# Edits to an antibody Fv against a GntR family transcriptional regulator

The target was a bacterial GntR family transcriptional regulator.

Target sequence: MDQYTEAHVFVAAIRILENQRKRPPTIEETCEMISISLEAGYALCRKLKEKGIVRTVEGNFGVKLFVEDHLRIEELPRGEKKNDLAQELAEFQKKQQNKNKKVEAIQEELARKRHAKFAEIEAKLKKELLKK

Starting Fv, with heavy (HC) and light (LC) chains each numbered sequentially: VH: EVQLQESGPSLVKPSQTLSLTCSVTGDSITSGSWSWIRKFPGNKLEYMGYISSFGKTYYHPSLKSRISITRDTSKNQHYLQLSSVTTEDTATYYCANFLGRYWGEGTLVTVSA VL: DIVLTQSPATLSVTPGDSVSLSCRASQSVEDFVHWYQQKSHESPRLLIKYASTLASGIPSRFSGSGSGTDFTLSINSVETEDFGMYFCQQQLFSPKTFGGGTKLEIK

Computed backbone of the complex, before any changes:
Amino acid sequence: MDQYTEAHVFVAAIRILENQRKRPPTIEETCEMISISLEAGYALCRKLKEKGIVRTVEGNFGVKLFVEDHLRIEELPRGEKKNDLAQELAEFQKKQQNKNKKVEAIQEELARKRHAKFAEIEAKLKKELLKK
Amino acid sequence: EVQLQESGPSLVKPSQTLSLTCSVTGDSITSGSWSWIRKFPGNKLEYMGYISSFGKTYYHPSLKSRISITRDTSKNQHYLQLSSVTTEDTATYYCANFLGRYWGEGTLVTVSA
Amino acid sequence: DIVLTQSPATLSVTPGDSVSLSCRASQSVEDFVHWYQQKSHESPRLLIKYASTLASGIPSRFSGSGSGTDFTLSINSVETEDFGMYFCQQQLFSPKTFGGGTKLEIK
Repeated sequence: MDQYTEAHVFVAAIRILENQRKRPPTIEETCEMISISLEAGYALCRKLKEKGIVRTVEGNFGVKLFVEDHLRIEELPRGEKKNDLAQELAEFQKKQQNKNKKVEAIQEELARKRHAKFAEIEAKLKKELLKK
Repeated sequence: EVQLQESGPSLVKPSQTLSLTCSVTGDSITSGSWSWIRKFPGNKLEYMGYISSFGKTYYHPSLKSRISITRDTSKNQHYLQLSSVTTEDTATYYCANFLGRYWGEGTLVTVSA
Repeated sequence: DIVLTQSPATLSVTPGDSVSLSCRASQSVEDFVHWYQQKSHESPRLLIKYASTLASGIPSRFSGSGSGTDFTLSINSVETEDFGMYFCQQQLFSPKTFGGGTKLEIK
């Protein structure tokens, strides 16, 4: 799991736990939720704190976690390994583009029909004006 | 204000179980993780293991067949049990919080016939 | 297990001297090294966390540096209360491990 994905998972756990418990979660609770060791959790937390992504408040025996700025996750390295997620995102984006092209084609056809109808009306009006 | 204190017998016979208590005062142990560390004659320190706030334990691989770390939140205490001791288990035993900021005073346990 | 090798084993100095103590890890532990002081008949006392961060209440004459495999604890102008044992500990990999210690003693 690359640093980008790890950070998002950690932040997601904080947000979920805070919502469920109605208080900031501890690092122990967060590690339990995402199934990492407490050593790994402290290491990750320190890295994310240095990057300004999370903030901590230390108590006598433990650490409470807050999300500081999740947008800074975009600054983390991604993809030590290429993976299937990138392929899935590319395929999703292709499907969305194809949908947009279909919508654009429909809109163009409707615009052509309106133009043809206005031209027909214009021709009829012009024809009537010449009788006169 | 936060204080940790080890207690238990100072002399244990070989093959018996060493049992120690860490009493914590000054705050609740319910939101933290708790460690046991021992110091052998000759100043070698060994991290024995810890118990998390959810009761999950981690033990040094060399000890995992003999060690048990537990806690009782109503008494604000955590405990070490080490079974089948030998003279090589003679050491000063410390309790500490997981991060190592708070340590007990230590208690010398001698394993001798 | 990650082995931490401390050197020298004993360092004899006069109060006022400045000293550096070495800790070398058998593989990278990034900056997840703590330093402890232990005087005779006392518990370990946390001095430095995460290689370079001074722990609460520790005099500024103590400092730490390093990352990866090589770490240094420095004491600027040793005072008489500084004599005792110094241990490094890595906290990145399980099991956590300690170095063998450096004894700082009066010359």

All structures and changes in binding were computed, not measured.

## 1. HC G26L and HC G32F

The Fv was modified through HC G26L and HC G32F, and its predicted affinity held about steady. Both glycines lay in CDR-H1 and only grazed the target. HC F32 settled against target F61, while HC L26 exchanged a faint contact with target N60 for one with F61. HC S53 gained a hydrogen bond to target E28, but HC V2 and HC D27 lost interactions with target N60, and HC V24 with target F61. These changes may have cancelled out, and the starting design remained the baseline.

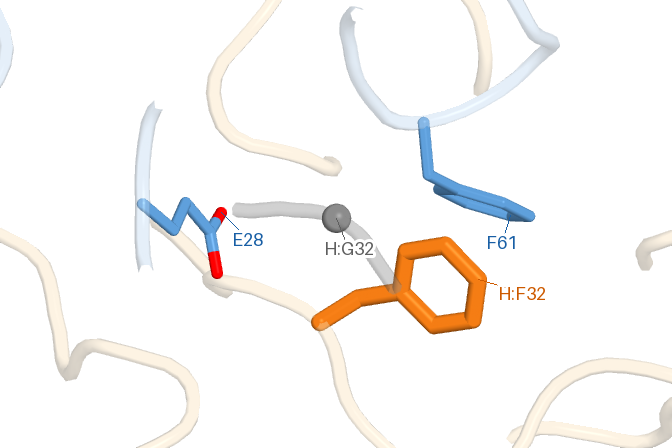
HC G32F beside target E28 and F61, with the old side chain in gray, the new one in orange and target residues in blue. Throughout, dashed lines are the polar contacts of just the one model drawn; the discussion ignores those that don't recur across predictions.

## 2. HC F54L

The net result of HC F54L was greatly improved predicted binding. In CDR-H2, leucine rested against target E28, E29 and E32, just as phenylalanine had, while HC D27 lost its packing against target N60. A smaller aliphatic group may suit this acidic helical surface better than an electron-rich ring, although the contacts did not explain the size of the gain. This mutant became the baseline.

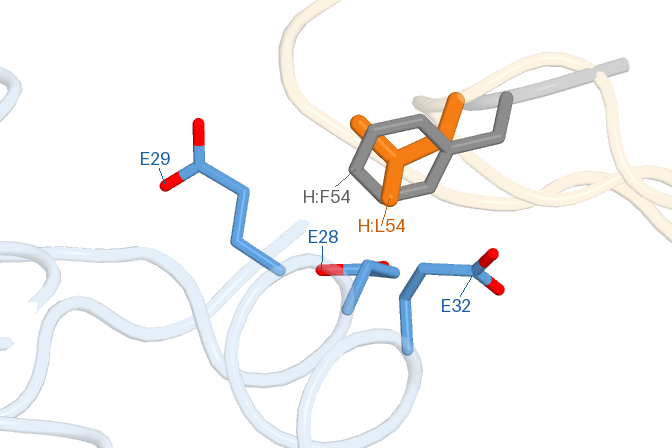
HC F54L beside target E28, E29 and E32.

## 3. HC S31K and HC S33D

Against the target, HC S31K with HC S33D made for a worse predicted binder. In CDR-H1, HC K31 only brushed target F61 and G62, like the serine before it. HC S33 had formed a hydrogen bond with target E28, whereas aspartate lay against target E28 and L38, bringing like charges together. The Fv shifted, and HC V24 parted from target F61. Repulsion was a plausible cause, but the edits were not tested separately. Neither was kept.

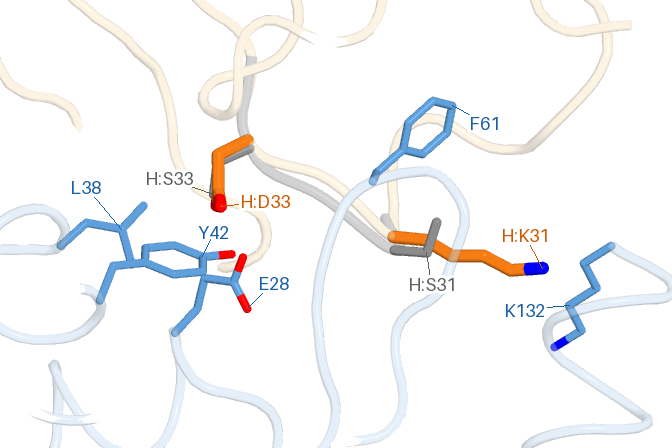
HC S33D and HC S31K with target E28, L38, Y42, F61 and K132.

## 4. HC S33E

In the HC S33E mutant, modelled recognition of the target was far poorer than in the baseline. The serine's hydrogen bond to target E28 disappeared, and the longer glutamate reached target L38 and Y42, hydrogen bonding to the latter. The Fv again moved. HC S52 picked up a hydrogen bond to target E28, but framework packing by HC V2 and HC V24 at the target's N60–F61 loop was lost. Together with the aspartate mutant, this suggested that an acid fits poorly in place of the small, neutral donor facing target E28. The edit was dropped.

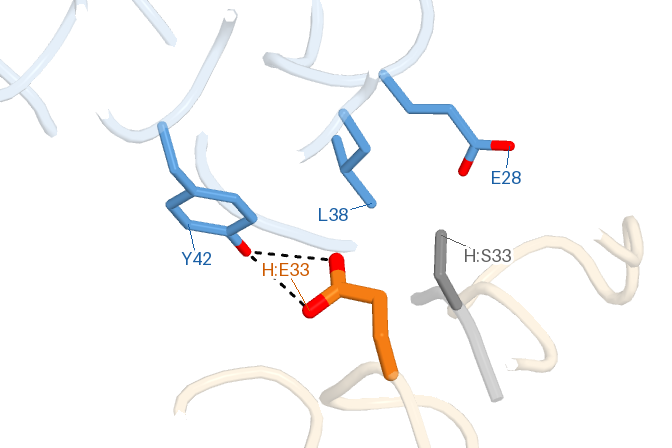
HC S33E with target E28, L38 and Y42.

## 5. HC S31F and LC L92K

Modelling suggested that HC S31F with LC L92K hindered recognition of the target. Despite its size, HC F31 only skimmed target E28, F61 and G62, adding little to the serine's contacts. In CDR-L3, LC L92 had lightly touched target E39 and A43, but lysine found no stable partner, even with that glutamate nearby. LC Q91 gained packing against target E39. These modest changes did not clearly explain the decline or assign it to either edit, and the baseline stood.

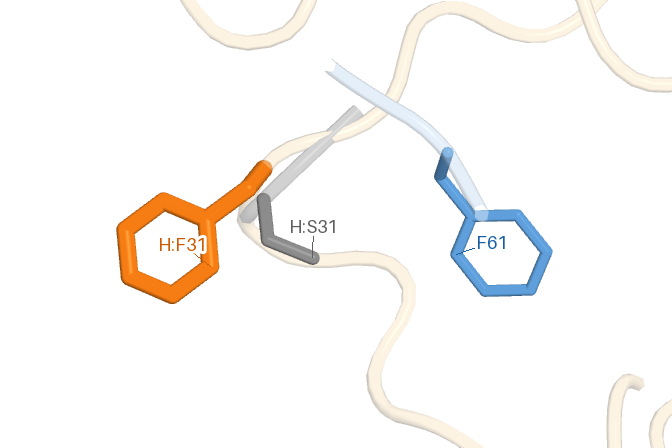
HC S31F beside target F61.

## 6. HC Y102V

The effect of HC Y102V was to lower predicted affinity. This CDR-H3 tyrosine had lain against target N60 and F61. Valine made no lasting contact, and the hydrogen bond from HC D27 to target N60 was also lost. The short, branched side chain probably could not reach the loop that the ring had covered. Tyrosine was retained.

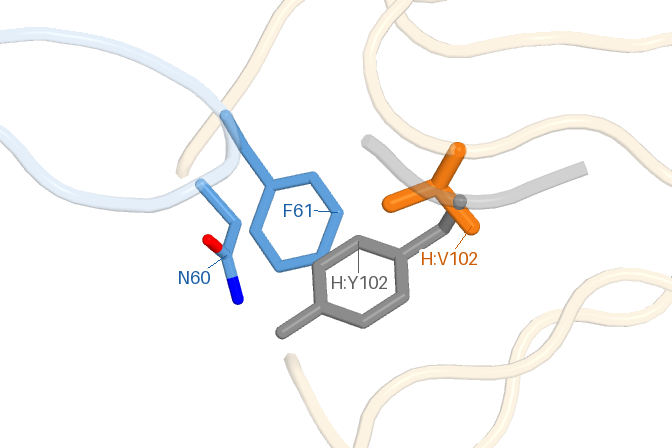
HC Y102V beside target N60 and F61.

## 7. HC F98V

When the Fv was modified through HC F98V, its computed affinity fell sharply. In CDR-H3, HC F98 had nestled against L38, E39 and Y42 on a target helix. The valine mutant could not be placed reliably on the target, so its contacts were uncertain. Valine is hydrophobic but presumably too small to replace the ring, and the edit was discarded.

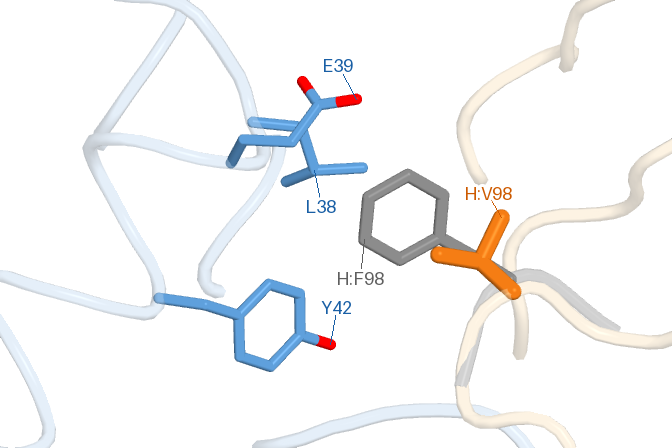
HC F98V, laid onto the earlier design's pose, with target L38, E39 and Y42.

## 8. HC F98M

The outcome for HC F98M was much poorer predicted binding. No dependable arrangement of the complex emerged, leaving it unclear whether methionine could reach target L38, E39 and Y42. Methionine is longer and more flexible than valine, so the result suggested that the flat, rigid shape of phenylalanine mattered as well as its nonpolar bulk. The baseline was unchanged.

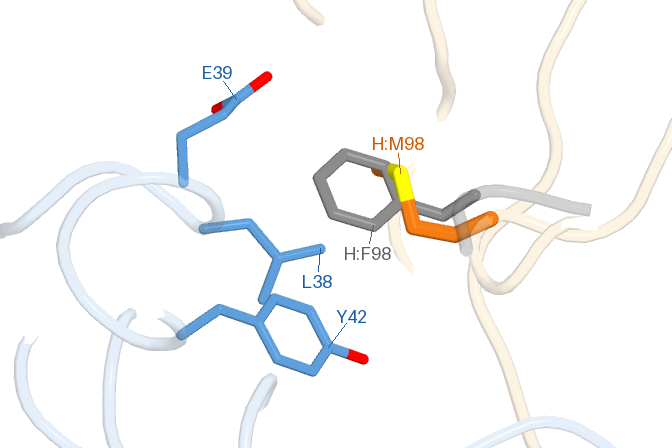
HC F98M with target L38, E39 and Y42.

## 9. HC F98T

Against this target, HC F98T was predicted to make a far worse binder. The position of the Fv was again uncertain. Small and partly polar, threonine probably offered little to replace the ring's contact with target L38, E39 and Y42. The edit was not carried forward.

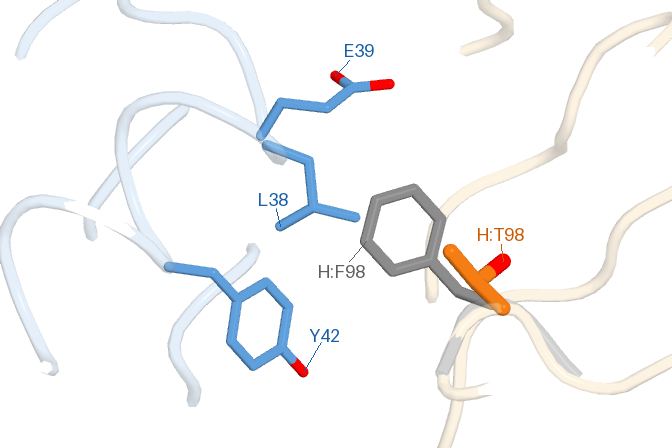
HC F98T, laid onto the earlier design's pose, with target L38, E39 and Y42.

## 10. HC S52T and LC Q91V

In the mutant carrying HC S52T and LC Q91V, predicted recognition improved over the baseline. In CDR-H2, threonine kept the serine's light contact with target E28 and also grazed target L38. In CDR-L3, valine brushed target E39, as glutamine had. The clearer change was at HC Y50, which now leaned against target E39 and hydrogen bonded to it. The β-branched side chains may have helped position their neighbors, though neither edit could be credited alone. Both entered the baseline.

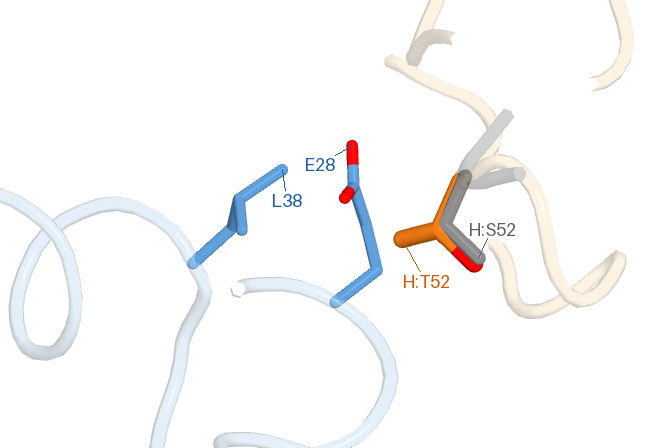
HC S52T beside target E28 and L38.

## 11. HC F98T on the updated baseline

Modelling indicated that HC F98T, repeated in this background, severely hindered recognition. Threonine only skimmed target L38 and lost the ring's contacts with target E39 and Y42. HC L99 gained packing against target E58, G62 and V63, while HC S53 and HC L54 lost theirs against target E28, as did LC F32 against target K47. The spread of these changes suggested that HC F98 helped seat both chains. Phenylalanine was kept.

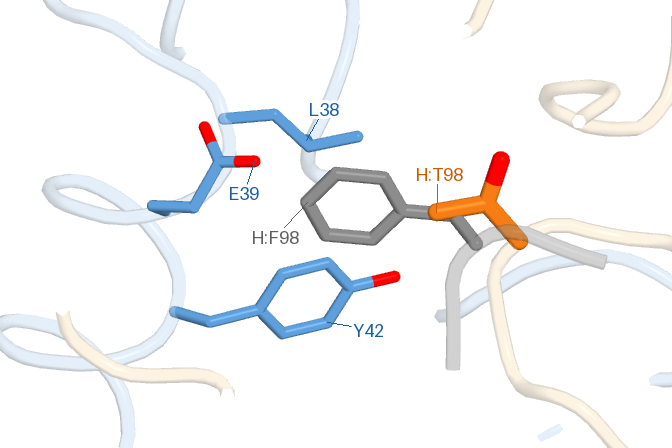
HC F98T with target L38, E39 and Y42.

## 12. HC D27V

HC D27V left the predicted affinity essentially unchanged. Valine preserved this CDR-H1 position's packing against target F61 but gave up the hydrogen bond to target N60. HC N97 came against target F61, and HC Y50 gained a hydrogen bond to the backbone of target L38. Meanwhile, HC L54 drew away from target E28, and LC F32 from target K47. The exchange appeared roughly even, and the edit was not adopted.

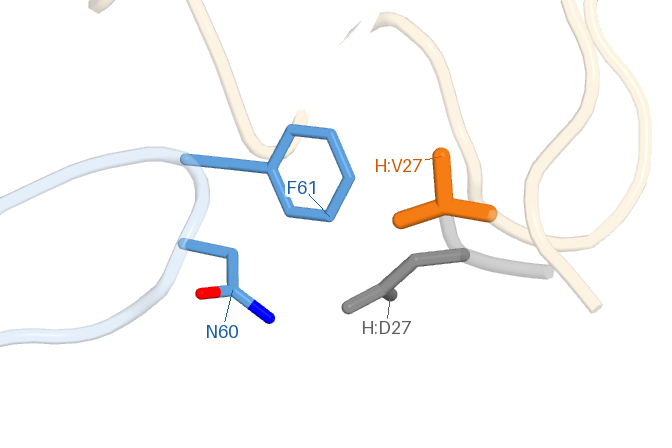
HC D27V beside target N60 and F61.

## 13. LC D31Y

The Fv was next modified through LC D31Y, and its predicted affinity rose. The CDR-L1 aspartate had formed a salt bridge with target R46 but also sat near the negative charge of target E50. Tyrosine lay against target R46 and hydrogen bonded to E50, while LC T53 gained a hydrogen bond to target R46. A neutral ring bearing a hydroxyl could engage both target residues without repulsion, which probably outweighed the lost salt bridge. This mutant became the baseline.

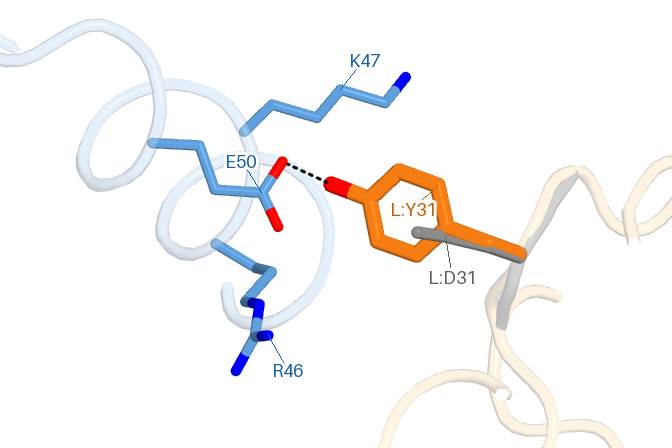
LC D31Y, with the old binder laid onto the new pose, beside target R46, K47 and E50.

## 14. HC L99F and LC E30D

The net result of HC L99F with LC E30D was little change in predicted binding. In CDR-H3, phenylalanine met target Y42 as leucine had. In CDR-L1, the shorter acid preserved the salt bridge to target K47, which LC Y31 now also contacted. Both edits appeared to conserve the existing chemistry, and neither was carried forward.

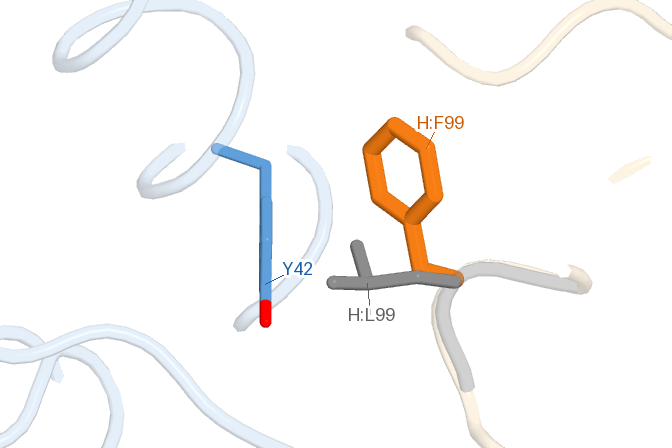
HC L99F, with the old binder laid onto the new pose, beside target Y42.

## 15. HC D27G and LC L92F

Against the target, HC D27G with LC L92F made for a binder of about the same predicted strength. Glycine lost the hydrogen bond to target N60 and kept only a faint contact with target F61, from which HC V24 also withdrew. LC F92 pressed against target A43, where leucine had merely grazed target E39, A40 and A43. The light-chain gain may have offset the heavy-chain losses. The baseline was retained.

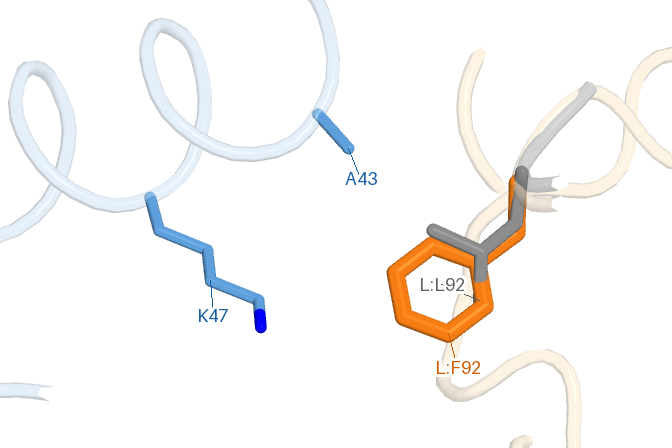
LC L92F beside target A43 and K47.

## Final design and target preferences

The best design combined HC S52T, HC F54L, LC D31Y and LC Q91V. It was predicted to bind far better than the starting Fv, and its interface was modelled with confidence.

Final Fv: VH: EVQLQESGPSLVKPSQTLSLTCSVTGDSITSGSWSWIRKFPGNKLEYMGYITSLGKTYYHPSLKSRISITRDTSKNQHYLQLSSVTTEDTATYYCANFLGRYWGEGTLVTVSA VL: DIVLTQSPATLSVTPGDSVSLSCRASQSVEYFVHWYQQKSHESPRLLIKYASTLASGIPSRFSGSGSGTDFTLSINSVETEDFGMYFCQQVLFSPKTFGGGTKLEIK

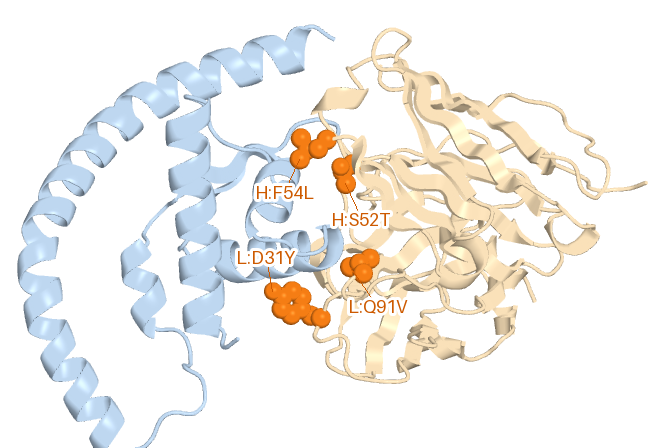
The whole final complex, with the target in pale blue, the binder in pale orange and side chains that differ from the start as orange spheres.

The predictions favored phenylalanine at HC 98 against target L38, E39 and Y42, supported by a hydrophobic residue at HC 99 and a hydrogen bond from HC Y50 to target E39. That bond appeared when HC T52 and LC V91 were introduced together. At the target's acidic E28, E29 and E32, they favored leucine over phenylalanine at HC 54 and a small, neutral donor at HC 33, while HC K56 supplied a salt bridge to target E32.

The target's N60–F61 loop was better served by tyrosine than by valine at HC 102, with HC V2, V24 and W34 adding packing, whereas HC 27 tolerated change. Along target R46, K47 and E50, the predictions favored tyrosine at LC 31, beside the rings of LC F32 and LC Y50, and accepted either acid at LC 30. They argued against replacing the rings at HC 98 and HC 102 with smaller side chains, and against placing negative charge next to target E28 or E50.